The starting design was a nanobody (VHH) set against a MutT/nudix family DNA hydrolase from Pseudonocardiaceae, or possibly one domain of it. All structures and binding outcomes here were predicted by computer, and none was measured.

Target sequence: MDYIDTADAVLFAYDYQRTLRVLTILRRWDPFQGRKALPGGHVDPGEDTRAAAARELAEETSVILPATQLSQVDVYAAPGRDPRGPYRTFAYTALLPTMPRPIAADDAAAAEWTPVPLIRAELHSMAFDHRTIVLDAAATLGLIRAV

Starting design: QVQLQESGGGLVQAGGSLRLSCAASGNISGIVAMGWYRQAPGKERELVASIIGRKTTKYADSVKGRFTISRDNAKNTVYLQMNSLKPEDTAVYYCAAIVVTPDFPAVNLLDGFNYWGQGTQVTVSS

Computed backbone of the complex, before any changes:
């Protein structure tokens, strides 16, 4: 099966109250218009997927992080995860020592640092399978317990 | 520890073209973005164009469609191709870079430019 490849960035930081947050965008368009999502998008022809995650992060949030600071979480290819077709995404993560202010750009309507506890409790609906990706990434980095 | 050297400025008539170059040298491994600012007499310095990584570009509205930023990865050089120049483009043009470190690896674009060239004069006559 031929997949359409995307890459997503899962950036964590602690706020001044020591609450774990993840950088999210608000989707401007369908599918999932108005839902929170991870920064990400299509991998360009010949582009390394980790480089694509860093590029899409910069394009949508104006947060700049070298691709070498990202580590892989997993590849997500469950049928139906993306209603547009046979999409798979390569998820990359980092825990940042600071929390740079995002500036929404490109296709993002907004960008913000969303409290992970609210995502875990499903009080903030996320697009696609991005809730799973956030929780997997946090567990991989030892920031929450795997459940 | 990054040095930025501009070249290619000069005098040109309205409607003409110039190509600015900025060569980066020194400890260049931390450069994550480069860009061009300009400052006209009596005005604030403004971001004209930026390139993040290899190919992500952003432009000021006043130059969209006329200016193109590009990067030669092999030479650590960034270019600004300026076409259809107008008298209001007259300014000193500064090359700038965003350099990060392992302790502060992430910045936002607007606050991150921390290295600057000396500037090159562009004068567009009517």
């Amino acid at each position: 099966m031929d997949y359409i490849d995307t890459a997503d960035a899962v950036l964590f930081a602690y706020d001044y109250q020591r609450t774990l947050r993840v950088l999210t965008i608000l989707r401007r368009w369908d599918p999932f218009q108005g839902r929170k999502a991870l920064p990400g998008g299509h991998v360009d022809p010949g582009e390394d997927t980790r480089a694509a995650a860093a590029r899409e992060l910069a394009e949508e949030t104006s947060v700049i992080l070298p691709a070498t600071q990202l580590s892989q979480v997993d590849v997500y290819a469950a049928p139906g995860r993306d209603p547009r077709g046979p999409y798979r995404t390569f998820a990359y993560t980092a825990l940042l020592p600071t929390m740079p202010r995002p500036i929404a750009a490109d296709d993002a309507a907004a960008a913000e640092w969303t409290p992970v506890p609210l995502i875990r409790a499903e009080l903030h609906s996320m697009a696609f399978d991005h809730r799973t990706i956030v929780l997997d990434a946090a567990a991989t980095l030892g920031l929450i317990r795997a459940v | 520890q990054v040095q930025l050297q501009e070249s290619g400025g000069g005098l040109v008539q309205a409607g003409g073209s110039l190509r600015l170059s900025c060569a980066a040298s020194g400890n260049i491994s931390g450069i994550v973005a480069m860009g061009w600012y300009r400052q006209a007499p009596g005005k604030e310095r403004e971001l004209v164009a930026s390139i993040i990584g290899r190919k992500t570009t952003k432009y000021a509205d006043s130059v969209k469609g006329r200016f193109t930023i590009s990067r030669d990865n092999a030479k650590n050089t960034v270019y600004l191709q300026m076409n259809s120049l107008k008298p209001e483009d007259t300014a000193v043009y500064y090359c700038a870079a965003i350099v990060v470190t392992p302790d502060f690896p992430a910045v936002n674009l607007l606050d991150g430019f921390n290295y600057w060239g000396q500037g090159t004069q562009v004068t567009v006559s009517s």

Numbering runs sequentially along each chain and follows no antibody scheme. CDR3 made most of the interface. The backbones of its V107 and L109 hydrogen-bonded to those of target I64 and S62, which lie in a loop. Binder F104, P105 and A106 covered a largely nonpolar patch around target L65 and L96 to T98, while N108 and L110 reached target I103. From CDR1, V32 met target I64 and P66. CDR2 lay against the helix carrying target R55, A58 and E59, and its K55 formed a salt bridge with target D44.

## Design 1

The mutations were I52->L + T56->L + A106->S + V107->I. In CDR2, I52 had touched target A58 and I64, and T56 had touched target E59. In CDR3, A106 had rested on target L65 and L96, and V107 had paired with the target I64 backbone.

The design ranked far worse than the start and could not be placed reliably on the target. A polar serine may have suited the leucine patch poorly, but no single mutation could be blamed.

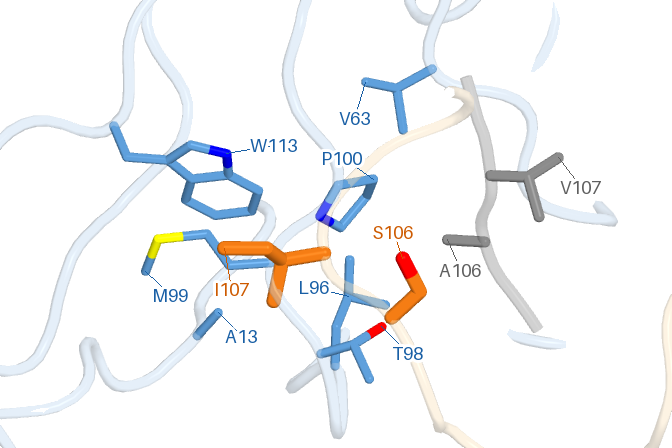
Binder A106->S and V107->I laid onto the starting pose near target V63, L96 and P100, with old side chains gray, new ones orange and target residues blue. Here and below, any dashes link polar atoms that lie close in one sampled model; the discussion ignores those that don't recur across predictions.

## Design 2

Next came V32->F + I52->M + P105->F + A106->Y. Binder V32 had contacted target I64 and P66, and I52 target A58 and I64. Binder P105 had lain against target L65, Q69 and P97, with A106 against target L65 and L96.

The modelled interface deteriorated sharply, leaving no trustworthy pose. Putting aromatic rings in place of small, already engaged side chains may have overcrowded the surface.

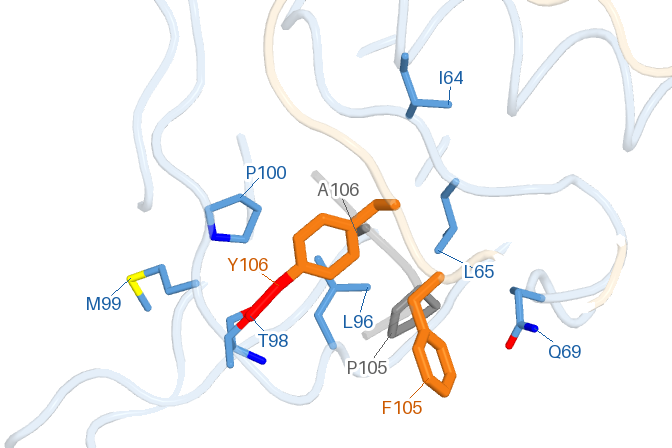
Binder A106->Y and P105->F with target L65, Q69, L96 and P100.

## Design 3

N108->T changed a CDR3 residue that had hydrogen-bonded to the target R101 backbone and leaned on target I103.

It ranked worse. T108 kept both interactions and also pressed against target R101, but the pose shifted. Binder I98 and F104 gained contacts around target I64, P66 and Q69, while V32 lost target I64 and P66, and I52 lost target I64. The cost probably lay in this rearrangement.

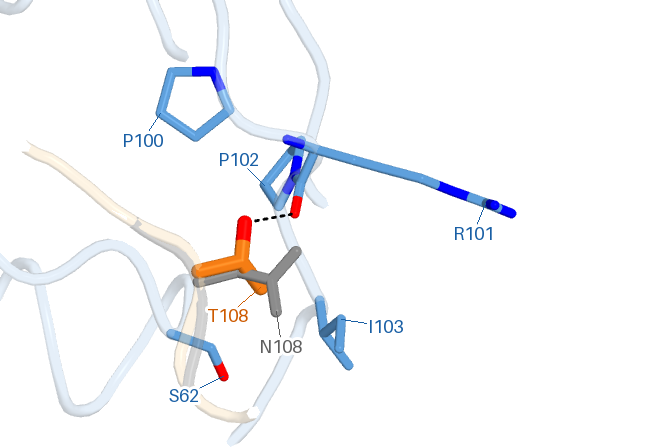
Binder N108->T with target S62, R101 and I103.

## Design 4

I98->V shortened a CDR3 side chain that had only grazed target I64.

The ranking was essentially unchanged, so the start remained the running best. V98 was just as peripheral. In a shifted pose, binder F104 gained target I64 and P66, and I52 traded target I64 for E59. Binder V32 left target P66, and K55 lost its salt bridge. These gains and losses may have cancelled out.

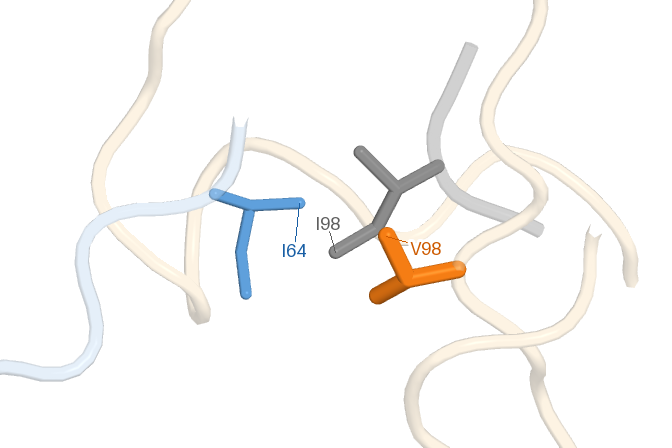
Binder I98->V beside target I64.

## Design 5

This design combined P105->L + A106->D + V107->E + D111->Q, all in CDR3. P105 and A106 had covered the patch around target L65, V107 had bonded to the target I64 backbone, and D111 had hardly reached target R101.

It ranked far worse, and its placement was too uncertain to read contacts from. Carboxylates are costly to bury against nonpolar residues, which made the new D106 and E107 plausible causes, though neither was tested alone.

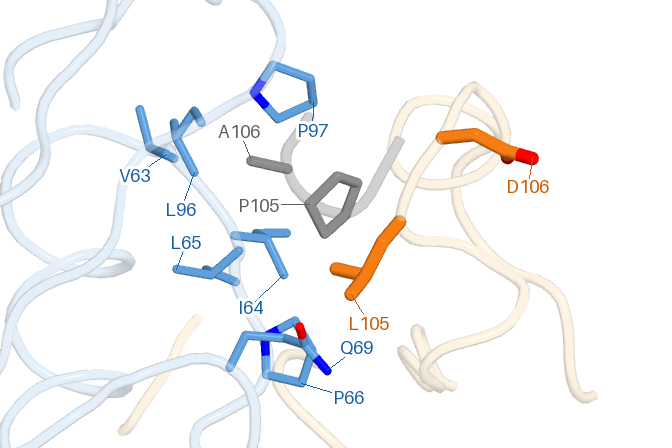
Binder P105->L and A106->D with target L65, Q69, L96 and P97.

## Design 6

The mutations were K58->R + A106->P + N108->T + L109->V. K58, in CDR2, had skimmed target A58, E59, S62 and A105. Binder A106 had sat on target L65 and L96, and N108 had engaged target R101 and I103. Binder L109 had paired with the target S62 backbone and touched target I64.

The modelled interface improved, making this the running best. R58 hydrogen-bonded to the target A104 backbone, P106 and T108 kept their predecessors' contacts, and V109 added packing against target S62. The pose shifted, so that binder R54 took over the salt bridge to target D44 from K55. Binder I52 moved from target I64 to S62, and V32 left target P66.

Proline may have stiffened CDR3 while keeping a nonpolar face toward the leucines, but the credit belonged to the whole set. N108->T had ranked worse alone, so either its effect depended on its neighbours or the other mutations outweighed it.

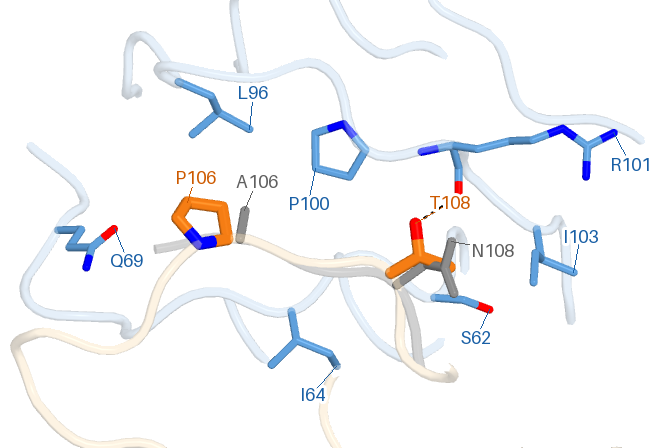
Binder A106->P and N108->T with target L96, P100, R101 and I103.

## Design 7

I98->V was applied to the new running best, in which binder I98 rested against target I64.

The design ranked about level and was not kept. V98 scarcely reached target I64, suggesting that this contact contributed little.

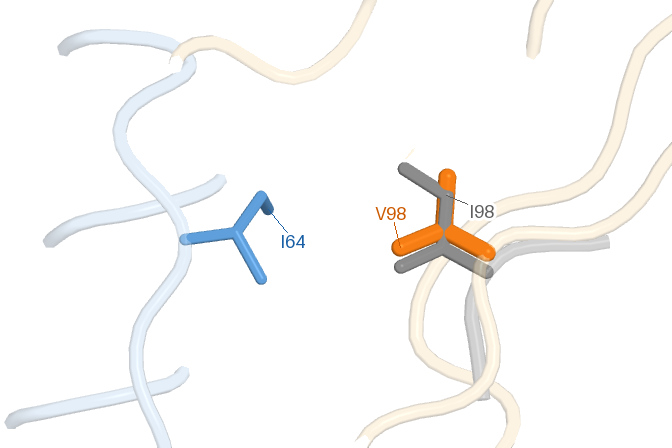
Binder I98->V near target I64.

## Design 8

I52->L altered the branching of a CDR2 side chain that had fitted against target A58 and S62.

The modelled interface deteriorated. L52 retained only target A58, while binder T56 lost target E59 and R54 lost its packing against target D44. Isoleucine, which branches close to the backbone, probably seated CDR2 better along the helix.

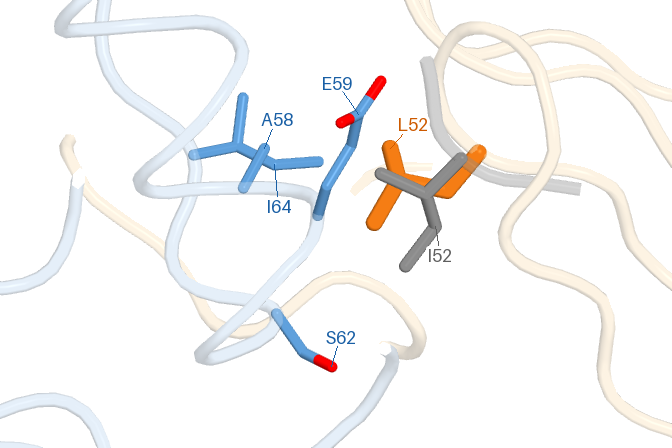
Binder I52->L with target A58, E59, S62 and I64.

## Design 9

L110->D put a short, acidic side chain at a CDR3 position that by now only brushed target I103.

This ranked better and became the running best. D110 was equally marginal to the interface, so the contacts did not explain the gain. Aspartate may have suited an exposed site or favored the loop's conformation.

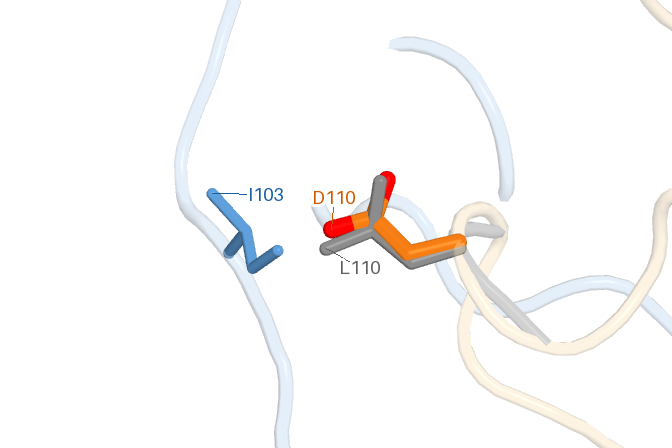
Binder L110->D beside target I103.

## Design 10

D103->V replaced a CDR3 aspartate that had been in faint contact with target Q69.

The result ranked worse, although V103 had the same slight contact. With no interface change to account for it, one possibility was that valine fitted a solvent-facing bend poorly.

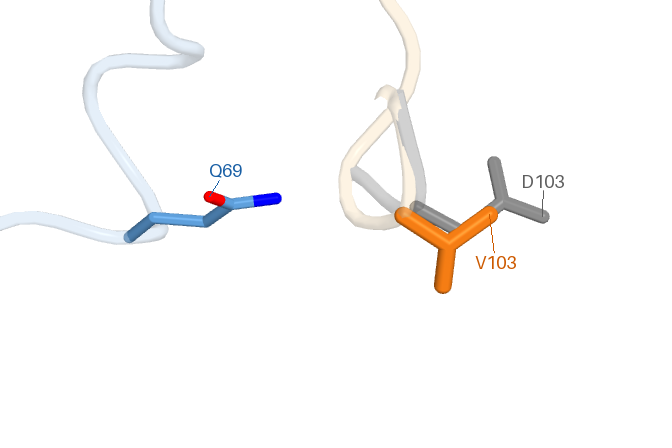
Binder D103->V beside target Q69.

## Design 11

F104->E exchanged a CDR3 aromatic ring for a carboxylate. F104 had lain across target I64 and P66, with its backbone hydrogen-bonded to target Q69.

The modelled interface deteriorated severely. E104 kept the backbone bond but lost the packing. Binder V107 gained contact with target I64, yet P106 left target L96, and T108 lost both target R101 and I103. The ring appeared to be a hydrophobic anchor that also held the rest of CDR3 in place.

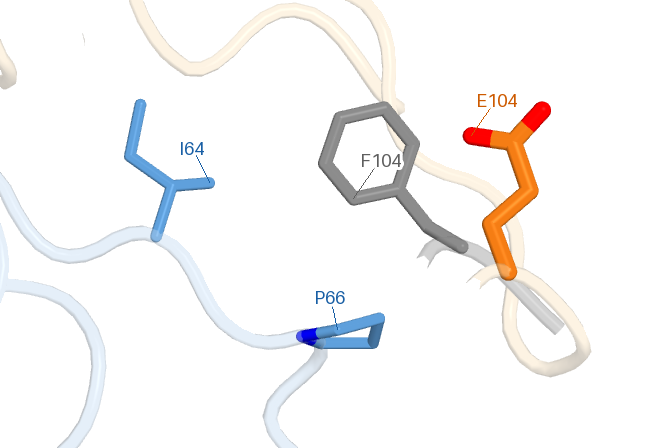
Binder F104->E with target I64 and P66.

## Design 12

I98->V was tried on the running best that now carried D110. Binder I98 had again been lying against target I64.

This time the design ranked better and was carried forward. V98 made only glancing contact with target I64, and no new interaction explained the gain. Since the mutation had been neutral twice before, its benefit may have depended on the background or reflected variation between predictions.

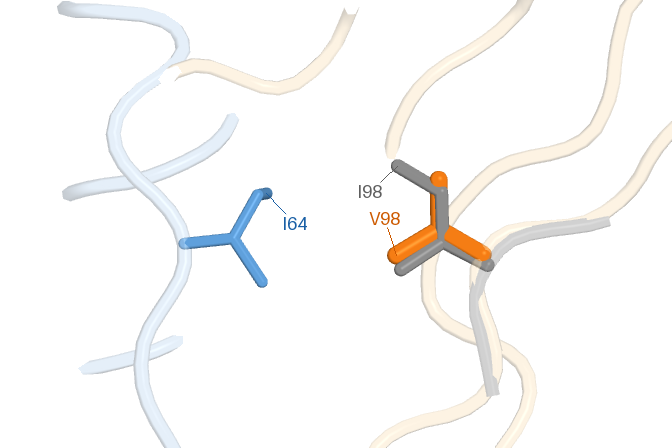
Binder I98->V next to target I64.

## Design 13

The CDR3 mutations were P102->D + P106->A + V107->T + V109->L. The backbone of P102 had bonded to target Q69, and P106 had covered target L65 and L96. V107 and V109 had paired with the backbones of target I64 and S62, with V109 also touching target I64.

The design ranked worse. Those backbone bonds survived, and D102 added a hydrogen bond and packing with target T68. However, A106 lost target L65, and binder R54 drew away from target R55 and lost its backbone bond to target E59. Removing both prolines may have loosened the loop, though the individual effects could not be separated.

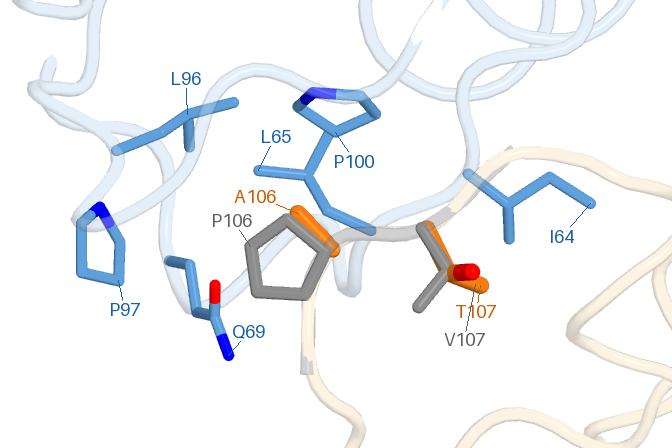
Binder P106->A and V107->T with target I64, L65 and L96.

## Design 14

This design carried R54->K + F104->E + V107->P + V109->A. R54, in CDR2, had formed the salt bridge to target D44, lain against the like-charged target R55 and bonded through its backbone to target E59. Binder F104 had engaged target I64, P66 and Q69, while V107 and V109 had paired with the target's loop.

It ranked far worse, with no dependable pose. F104->E had already been very damaging alone. Proline also lacks a backbone NH, so P107 may have disrupted the pairing with target I64.

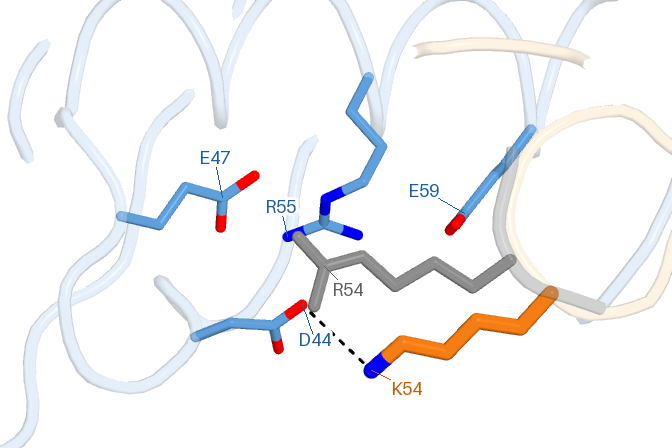
Binder R54->K with target D44, R55 and E59.

## Design 15

D110->E lengthened by one carbon a CDR3 side chain that had only just reached target I103.

The modelled interface deteriorated, though E110 kept the same marginal contact. Negative charge alone therefore seemed insufficient here, and aspartate's shorter length may have mattered.

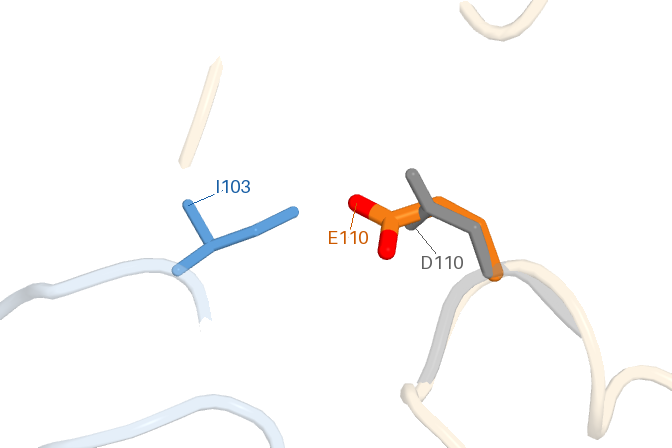
Binder D110->E beside target I103.

## The overall best

Design 12 was the overall best, carrying K58->R + I98->V + A106->P + N108->T + L109->V + L110->D. It ranked far better than the start, and its interface was predicted with confidence.

Final design: QVQLQESGGGLVQAGGSLRLSCAASGNISGIVAMGWYRQAPGKERELVASIIGRKTTRYADSVKGRFTISRDNAKNTVYLQMNSLKPEDTAVYYCAAVVVTPDFPPVTVDDGFNYWGQGTQVTVSS

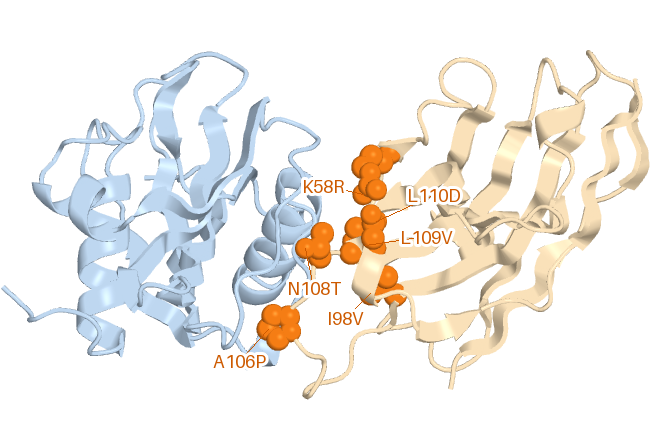
The whole final complex, with the target pale blue, the binder pale orange and side chains that differ from the start as orange spheres.

## What the target wants

The predictions favored a CDR3 that paired its backbone with target S62 and I64, through binder V109 and V107, and covered the neighbouring nonpolar surface. The clearest side-chain need was at binder 104, where phenylalanine spanned target I64 and P66. The best design also placed compact P106 on target L65 and L96, and T108 against target I103 with a hydrogen bond to the target R101 backbone. Both arrived in a group, so their separate value remained uncertain.

In CDR2, the models preferred isoleucine to leucine at binder 52, against target A58, E59 and S62. Binder R54 supplied a positive partner for target D44, and R58 ended up against target I103. At the margins, aspartate was favored at binder 103 and 110, and less consistently valine at 98, for reasons the contacts did not show.

The predictions argued against a carboxylate at binder 104. More tentatively, since these changes came only in combinations, they disfavored bulky or polar replacements at binder 105 and 106, and charge or proline at 107.